# Mutating a minibinder against a CAP domain-containing protein

A tryptophan, the bulkiest of the amino acids, sits between a glycine and a leucine on a helix of the target, a CAP domain-containing protein from Halomonas glaciei. Nearby helical, strand and loop residues make up the rest of the site. The binder is a helical miniprotein of 72 residues.

Target sequence: MHCQLSKQWDGFLPIAYRHGDQRFEAVEALVWSCKLEAAAESHSQDMAANDYFSHTGPNGAGIEQRVDNQDYVWQAVGENIAAGHTSVSAMVGGWLESPGHCRHIMNDTFTEMGMAKAEDSESRYSTYWTQTLGNPR

Starting binder: MTEEEFLMFLGFAYLLSSGFGNEKYMKIVAKVYKESKTIDEFIEKLKELAKTYPEYKKVIEKHIKFYEKIKQ

Here is the predicted structure of the unmutated complex.
């Protein structure tokens, strides 16, 4: 469902600008991956349904198994999880306020991403979020 | 995830891409992003930032165009 609404954003890559002494550097945007979104959705749903908050599921499964299950062929994968947030901006807002941290994330290995949320009112945190990052082979 | 949450997440990814290398700009925009719950609210706050920081007006206008396009 959500993946049918997803689009590749490479046509809107920022270009360098100069104003006074300041230069805005362009970097390639992360591309949305339906397979990484599906892996993220699987993990968020599992955390919500089984009321846990961890990169490792109750049966020991990690991100590698989750992306492999979606037939994503990768050189590198990474995962971020969050719980209890009611908005995307609250969830990621702290990272945006740390430009050095954000720069390392964006400058690193990953060129693709997906994200998903799950809700379960019976669970401890109610909302569970997974961002899955990847660099395809 | 709702359509609004998806749009806000795409905005996060684009903001990281477009603000790289200018820490003052990124901090100013990230503050209003954190305060916004919808993409419409974020766009309105960006319009006010362009008035407050004319030196960033052109890059802000490109951000607004991107966000208006993903809404459609």
């Amino acid at each position: 469902m959500h993946c049918q609404l997803s689009k590749q954003w490479d046509g809107f890559l920022p270009i360098a600008y100069r104003h006074g002494d300041q230069r805005f550097e362009a970097v390639e945007a992360l591309v949305w991956s339906c397979k990484l979104e599906a892996a993220a959705e699987s993990h968020s749903q599992d955390m919500a349904a089984n009321d846990y908050f961890s990169h490792t599921g109750p049966n020991g499964a990690g991100i590698e198994q989750r992306v492999d299950n979606q037939d994503y062929v990768w050189q590198a994968v990474g995962e971020n999880i969050a719980a209890g947030h009611t908005s995307v901006s609250a969830m990621v807002g702290g990272w945006l306020e740390s430009p050095g941290h954000c720069r390392h994330i964006m400058n690193d290995t990953f060129t693709e991403m997906g994200m998903a949320k799950a809700e379960d009112s019976e669970s401890r945190y109610s909302t569970y979020w997974t961002q899955t990052l990847g660099n395809p082979r | 995830m709702t359509e609004e949450e998806f749009l806000m997440f795409l905005g996060f990814a684009y903001l990281l891409s477009s603000g790289f290398g200018n820490e003052k700009y990124m901090k100013i925009v990230a503050k209003v992003y954190k305060e916004s719950k919808t993409i419409d609210e974020f766009i309105e706050k960006l319009k006010e930032l362009a008035k407050t920081y004319p030196e960033y007006k052109k890059v802000i206008e490109k951000h607004i165009k991107f966000y208006e396009k993903i809404k459609q």

All structures and binding effects here are model predictions, and experiments might show something different. Each mutant is compared with the parent, the best design so far. The first parent is the starting binder, which has no reliable placement on the target and hence no dependable contacts.

## 1. F12N and Y33N

Asparagine replaces two binder aromatics, F12 in helix 1 and Y33 in helix 2, neither with a known partner. The mutant is predicted to bind more weakly and is dropped. It too lacks a settled position, so contacts cannot explain the result.

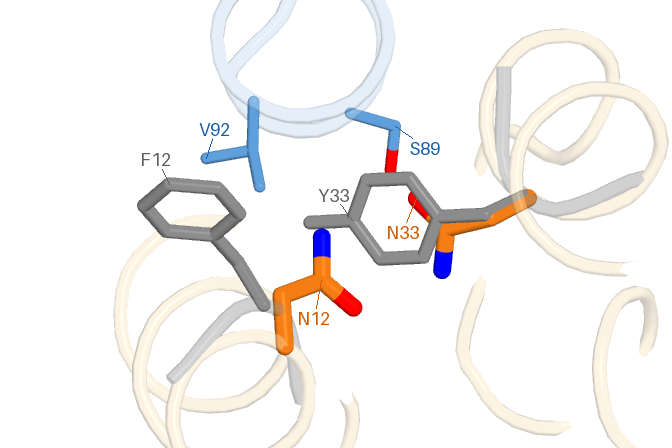
F12N and Y33N near target S89 and V92, with old side chains in gray, new ones in orange and target residues in blue. Here and below, any dashes link polar atoms that lie close in one sampled model; a bond that most other predictions lack is treated as absent in the text.

## 2. E5P

Binder E5, early in helix 1 and without established contacts, becomes proline. Predicted binding is weaker, and the placement stays uncertain. Proline lacks a backbone amide hydrogen and may disturb the helix.

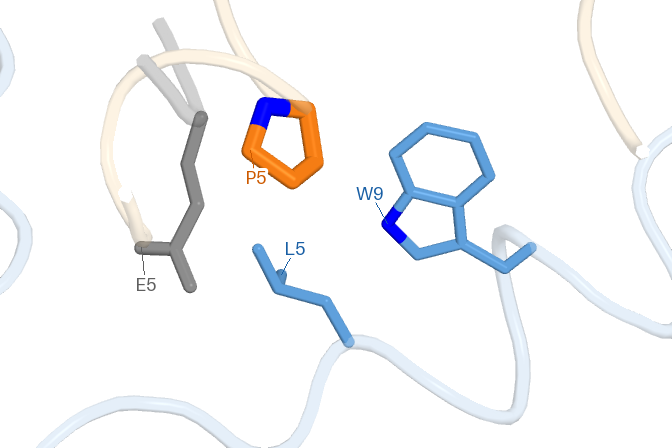
E5P near target L5 and W9, with the old binder overlaid on the new pose.

## 3. E5L

The same glutamate now becomes leucine, a hydrophobic residue comfortable in helices. This mutant is also expected to bind more weakly, with no reliable pose. Losing the glutamate itself may therefore matter, beyond any strain from proline.

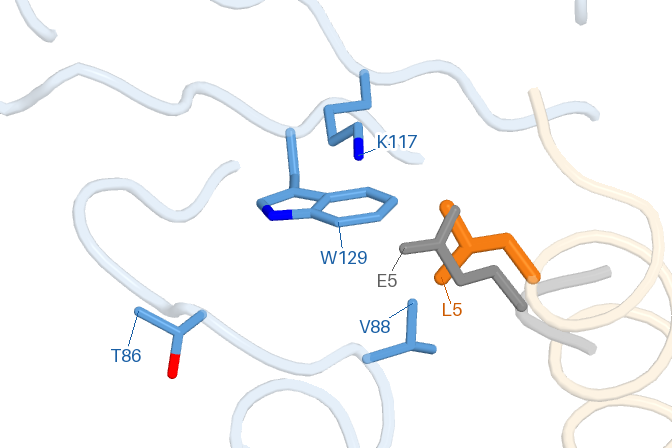
E5L with target T86, V88, K117 and W129.

## 4. S17F and K69F

Phenylalanine replaces binder S17 in helix 1 and K69 in helix 4, neither of which has a defined contact. The pair weakens predicted binding and is discarded. Extra aromatic surface does not settle the binder on the target.

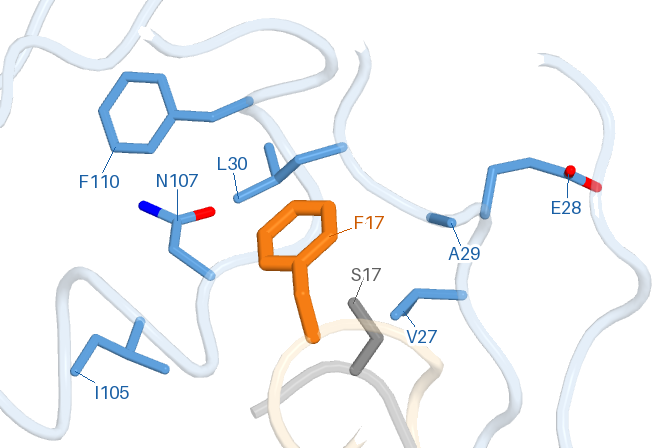
S17F beside target V27, L30, I105, N107 and F110.

## 5. M1T and M8K

The binder's terminal M1 becomes threonine and M8, in helix 1, becomes lysine; neither methionine has a known partner. The model predicts weaker binding. Both mutations add polarity, but without a trustworthy pose the cause stays open.

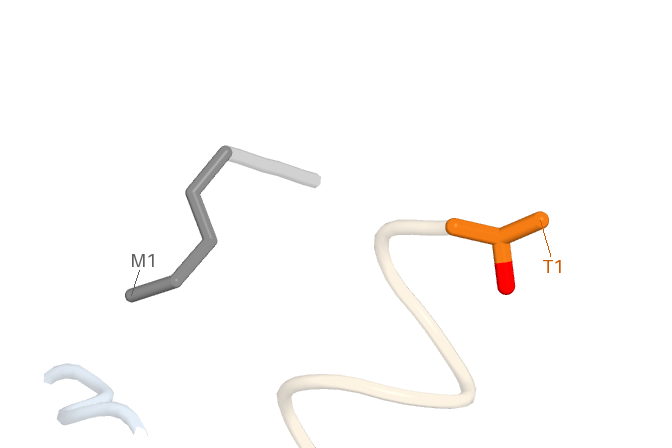
M1T, with no target residue close enough to be drawn.

## 6. L16E and F20H

Binder L16 in helix 1 becomes glutamate and loop residue F20 becomes histidine, again with no established contacts beforehand. Predicted binding is essentially unchanged, so the parent stays. The new H20 rests against target V27, while E16 only grazes target L30 and Q131, apparently too little to help.

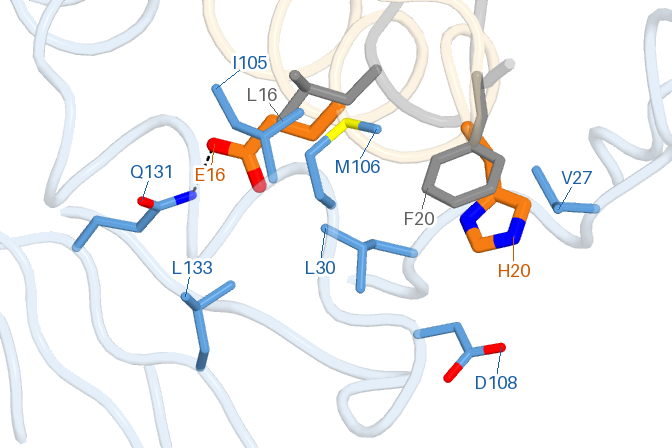
F20H and L16E with target V27, L30, I105 and Q131.

## 7. F9D

Aspartate replaces binder F9, a helix 1 residue with no assigned partner. The mutant is predicted to bind more weakly and finds no definite position. Swapping a large ring for a short, charged side chain may remove useful hydrophobic surface.

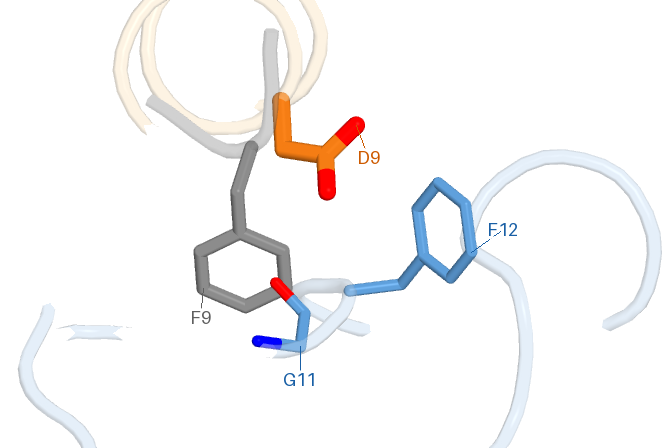
F9D near target G11 and F12, with the old binder overlaid on the new pose.

## 8. N22Y and Y33L

Binder loop residue N22 becomes tyrosine and Y33 in helix 2 becomes leucine, both without dependable contacts in the parent. Weaker binding is predicted, and the starting design is retained. The pose remains unresolved and offers no explanation.

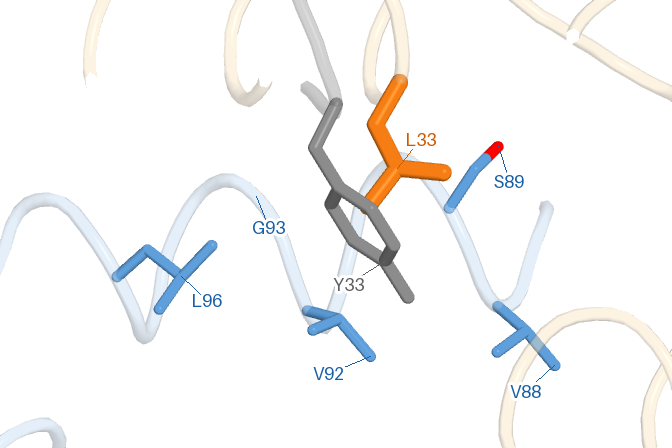
Y33L with target V88, S89, V92, G93 and L96.

## 9. F6L and S17R

Near opposite ends of binder helix 1, F6 becomes leucine and S17 becomes arginine. Neither old residue has an established partner. This mutant is predicted to bind far more tightly and becomes the parent.

The binder now has a defined pose, with L6 against target H2, L5 and W32. Binder R17 lies along target V27, L30 and I105 and hydrogen-bonds to the backbone of target E28, I105, N107 and F110. Arginine suits such a spot, since its hydrocarbon stem can cover nonpolar side chains while its tip donates hydrogen bonds to backbone carbonyls. That makes it a plausible anchor, though the gain belongs to the pair.

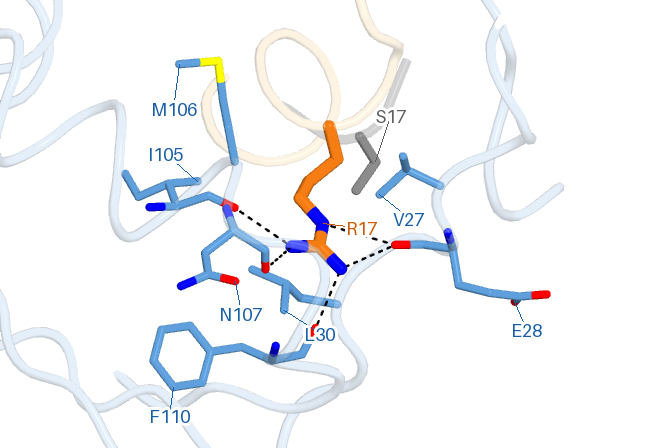
S17R among target V27, E28, L30, I105, N107 and F110.

## 10. F12M

Methionine replaces binder F12, whose ring sits against target V92, W95, L96 and I105. Predicted binding is much weaker, so phenylalanine stays. The mutant loses its defined pose, suggesting that this parent relies on the rigid ring to cover that hydrophobic patch.

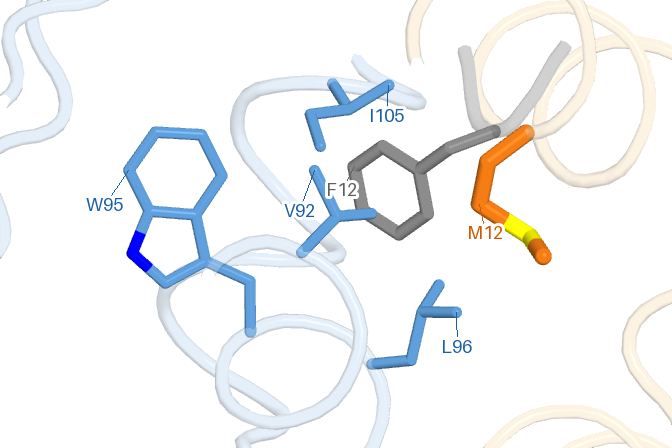
F12M with target V92, W95, L96 and I105.

## 11. Y14F

Binder Y14, in helix 1, has no consistent target contact, and phenylalanine removes only its hydroxyl. The mutant is expected to bind more weakly and is set aside.

The new ring meets the target's F12. Binder F20 also reaches target M106, and binder N22 and Y25 reach target F24. However, binder M8 leaves target S89, and binder M26 leaves target L96 and C102. The new contacts may be a poor trade for those along the target's helices.

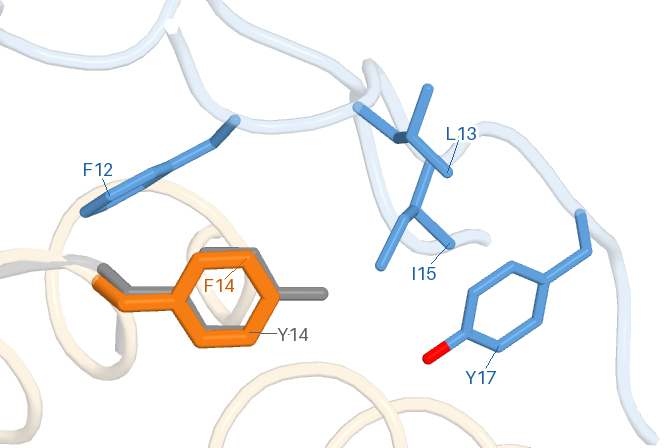
Y14F near target F12, L13, I15 and Y17.

## 12. K62L

Leucine replaces binder K62, which lies in helix 4 and touches target Y17. The change weakens predicted binding and is not kept.

L62 has no lasting partner. Binder M1, F20 and N22 gain contacts with target A116, M106 and F24 respectively, but binder M8 and M26 lose the same ones as in the previous mutant. Those shared losses may be the real cost.

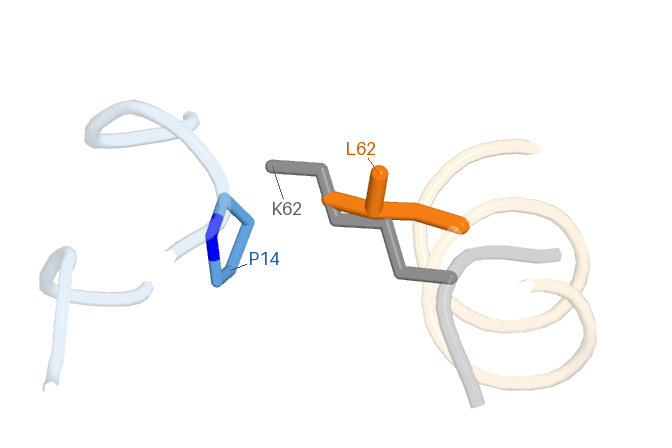
K62L near target P14, with the old binder overlaid on the new pose.

## 13. L7F and A13V

In binder helix 1, L7, which touches target W9, becomes phenylalanine, and A13, which touches target M113, becomes valine. The mutant is predicted to bind more tightly, and both mutations carry forward.

F7 makes no consistent target contact, and binder M26 loses target C102. V13 stays against target M113, where its extra methyl groups may fill space that alanine leaves empty. This is a reasonable guess, but neither mutation is tested alone.

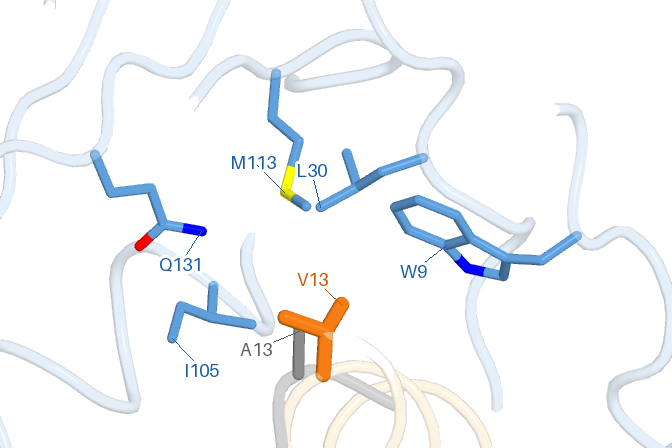
A13V with target W9, L30, I105, M113 and Q131.

## 14. Y14V and L16M

Binder Y14, now touching the target's F12, becomes valine. Binder L16, against target C102, I105 and M106, becomes methionine. The prediction is weaker binding, so the parent stands.

V14 and M16 keep those partners, and M16 adds target L96, but the binder shifts. Its F20 and K34 gain target V27 and L96 respectively, while its M8 loses target S89. Binder R17 also loses its packing against target I105 and its hydrogen bond to the N107 backbone. Loosening that arginine may outweigh the gains.

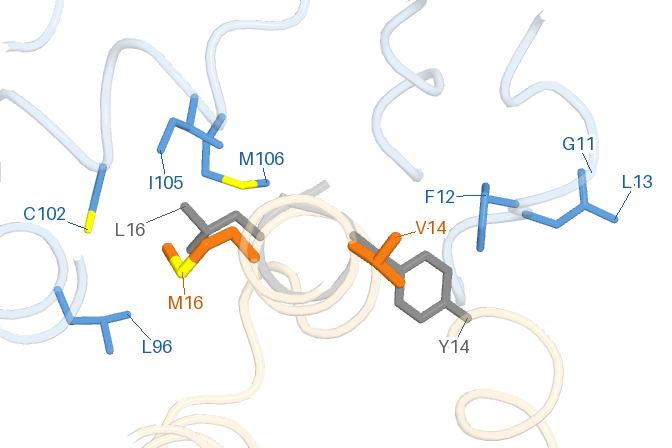
L16M and Y14V with target F12, L96, C102, I105 and M106.

## 15. L16D

Binder L16 alone changes, putting aspartate where leucine meets target C102, I105 and M106. Predicted binding becomes far weaker, and the mutant is dropped. No reliable pose survives, probably because a carboxylate gives up water here and finds no compensating partner. The milder result with L16E comes from a parent with no settled interface to lose.

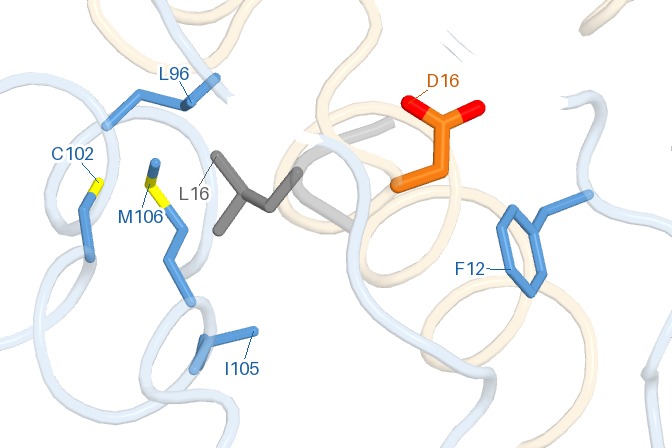
L16D laid onto the earlier design's pose, near target L96, C102, I105 and M106.

## 16. F12M with F7 and V13 present

Methionine again replaces binder F12, which still touches target V92, W95, L96 and I105. The mutant is predicted to bind more tightly and becomes the parent.

M12 keeps target V92, L96 and I105 but gives up W95. Only L7F and A13V separate this background from that of mutant 10, where the same mutation is very costly. Perhaps they steady the helix enough for a flexible side chain to fit well, though the contacts alone do not explain the reversal.

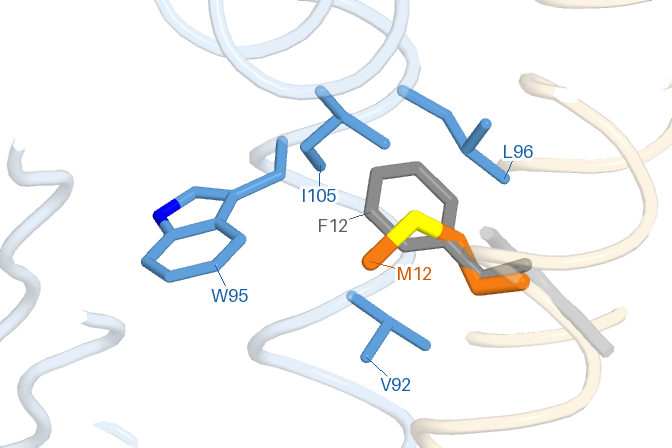
F12M in the later parent, with target V92, W95, L96 and I105.

## 17. L16R

Arginine replaces binder L16, which now contacts target L96, C102, I105 and M106. The model predicts much weaker binding, so leucine remains.

R16 keeps all those partners and adds a hydrogen bond to the target's L96 backbone, while binder F7 and Y14 gain target L5 and F12 respectively. More contacts need not mean a better interface. As with aspartate, the likely cost is placing a charge against a nonpolar patch.

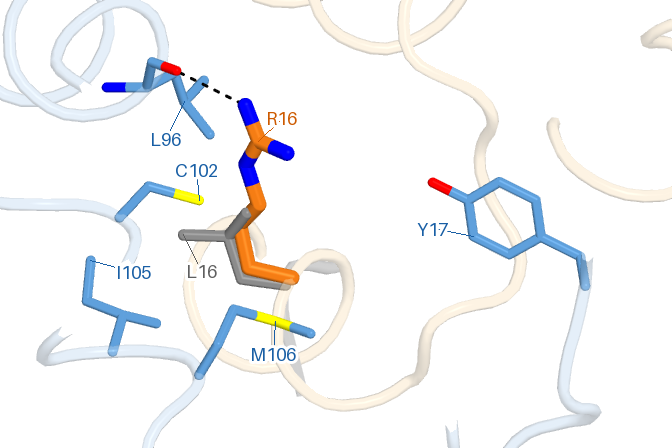
L16R with target Y17, L96, C102, I105 and M106.

## 18. R17A and G19A

Alanine replaces binder R17 and loop residue G19. R17 packs against target V27, L30 and I105 and hydrogen-bonds to the backbone of V27, E28, I105, N107 and F110. G19 only brushes target Y17, F24, E25 and A26.

The mutant is predicted to bind far more weakly and is discarded. Its placement becomes unreliable, most likely because alanine cannot supply the arginine's side-chain hydrogen bonds. Restricting the glycine's backbone could also contribute.

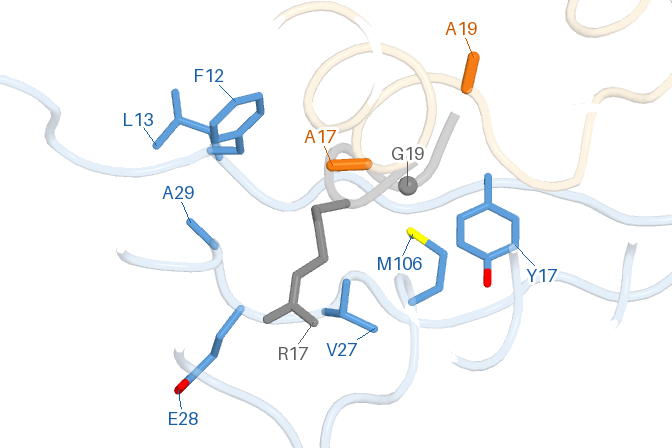
R17A and G19A near target Y17, V27, E28, A29 and M106.

## What the predictions favor

The best design is mutant 16, carrying F6L, L7F, F12M, A13V and S17R. It has a confidently modelled interface and is predicted to bind far more tightly than the start.

Final binder: MTEEELFMFLGMVYLLRSGFGNEKYMKIVAKVYKESKTIDEFIEKLKELAKTYPEYKKVIEKHIKFYEKIKQ

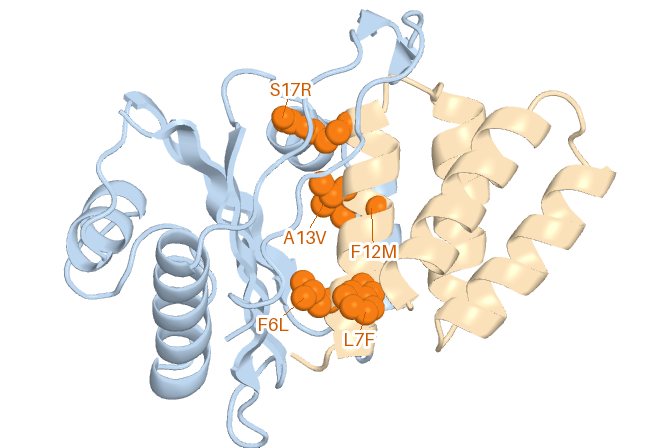
The final complex, with the target in pale blue, the binder in pale orange and side chains that differ from the start as orange spheres.

The predictions favor a hydrophobic face on binder helix 1. L6 and L10 meet target W32, F9 covers target V92, W95, M113 and M115, and V13 fits against target I105 and M113. Leucine is the preferred residue at binder position 16, facing target L96, C102, I105 and M106. Position 12 suits a large nonpolar side chain, with the choice of methionine or phenylalanine depending on the background.

Polar contacts border this face. Binder R17 bonds to the backbone of the target's loops and is the likeliest anchor, although it is never mutated alone. Binder E5 and K34 form salt bridges with target K117 and E97 respectively, and binder Y33 packs against target V92 and L96. These last roles are read from the final structure, without tests in a docked parent.

The predictions argue against either charge at binder position 16, against removing R17 and G19 together, and against mutations that gain peripheral contacts while pulling the binder away from the target's helices.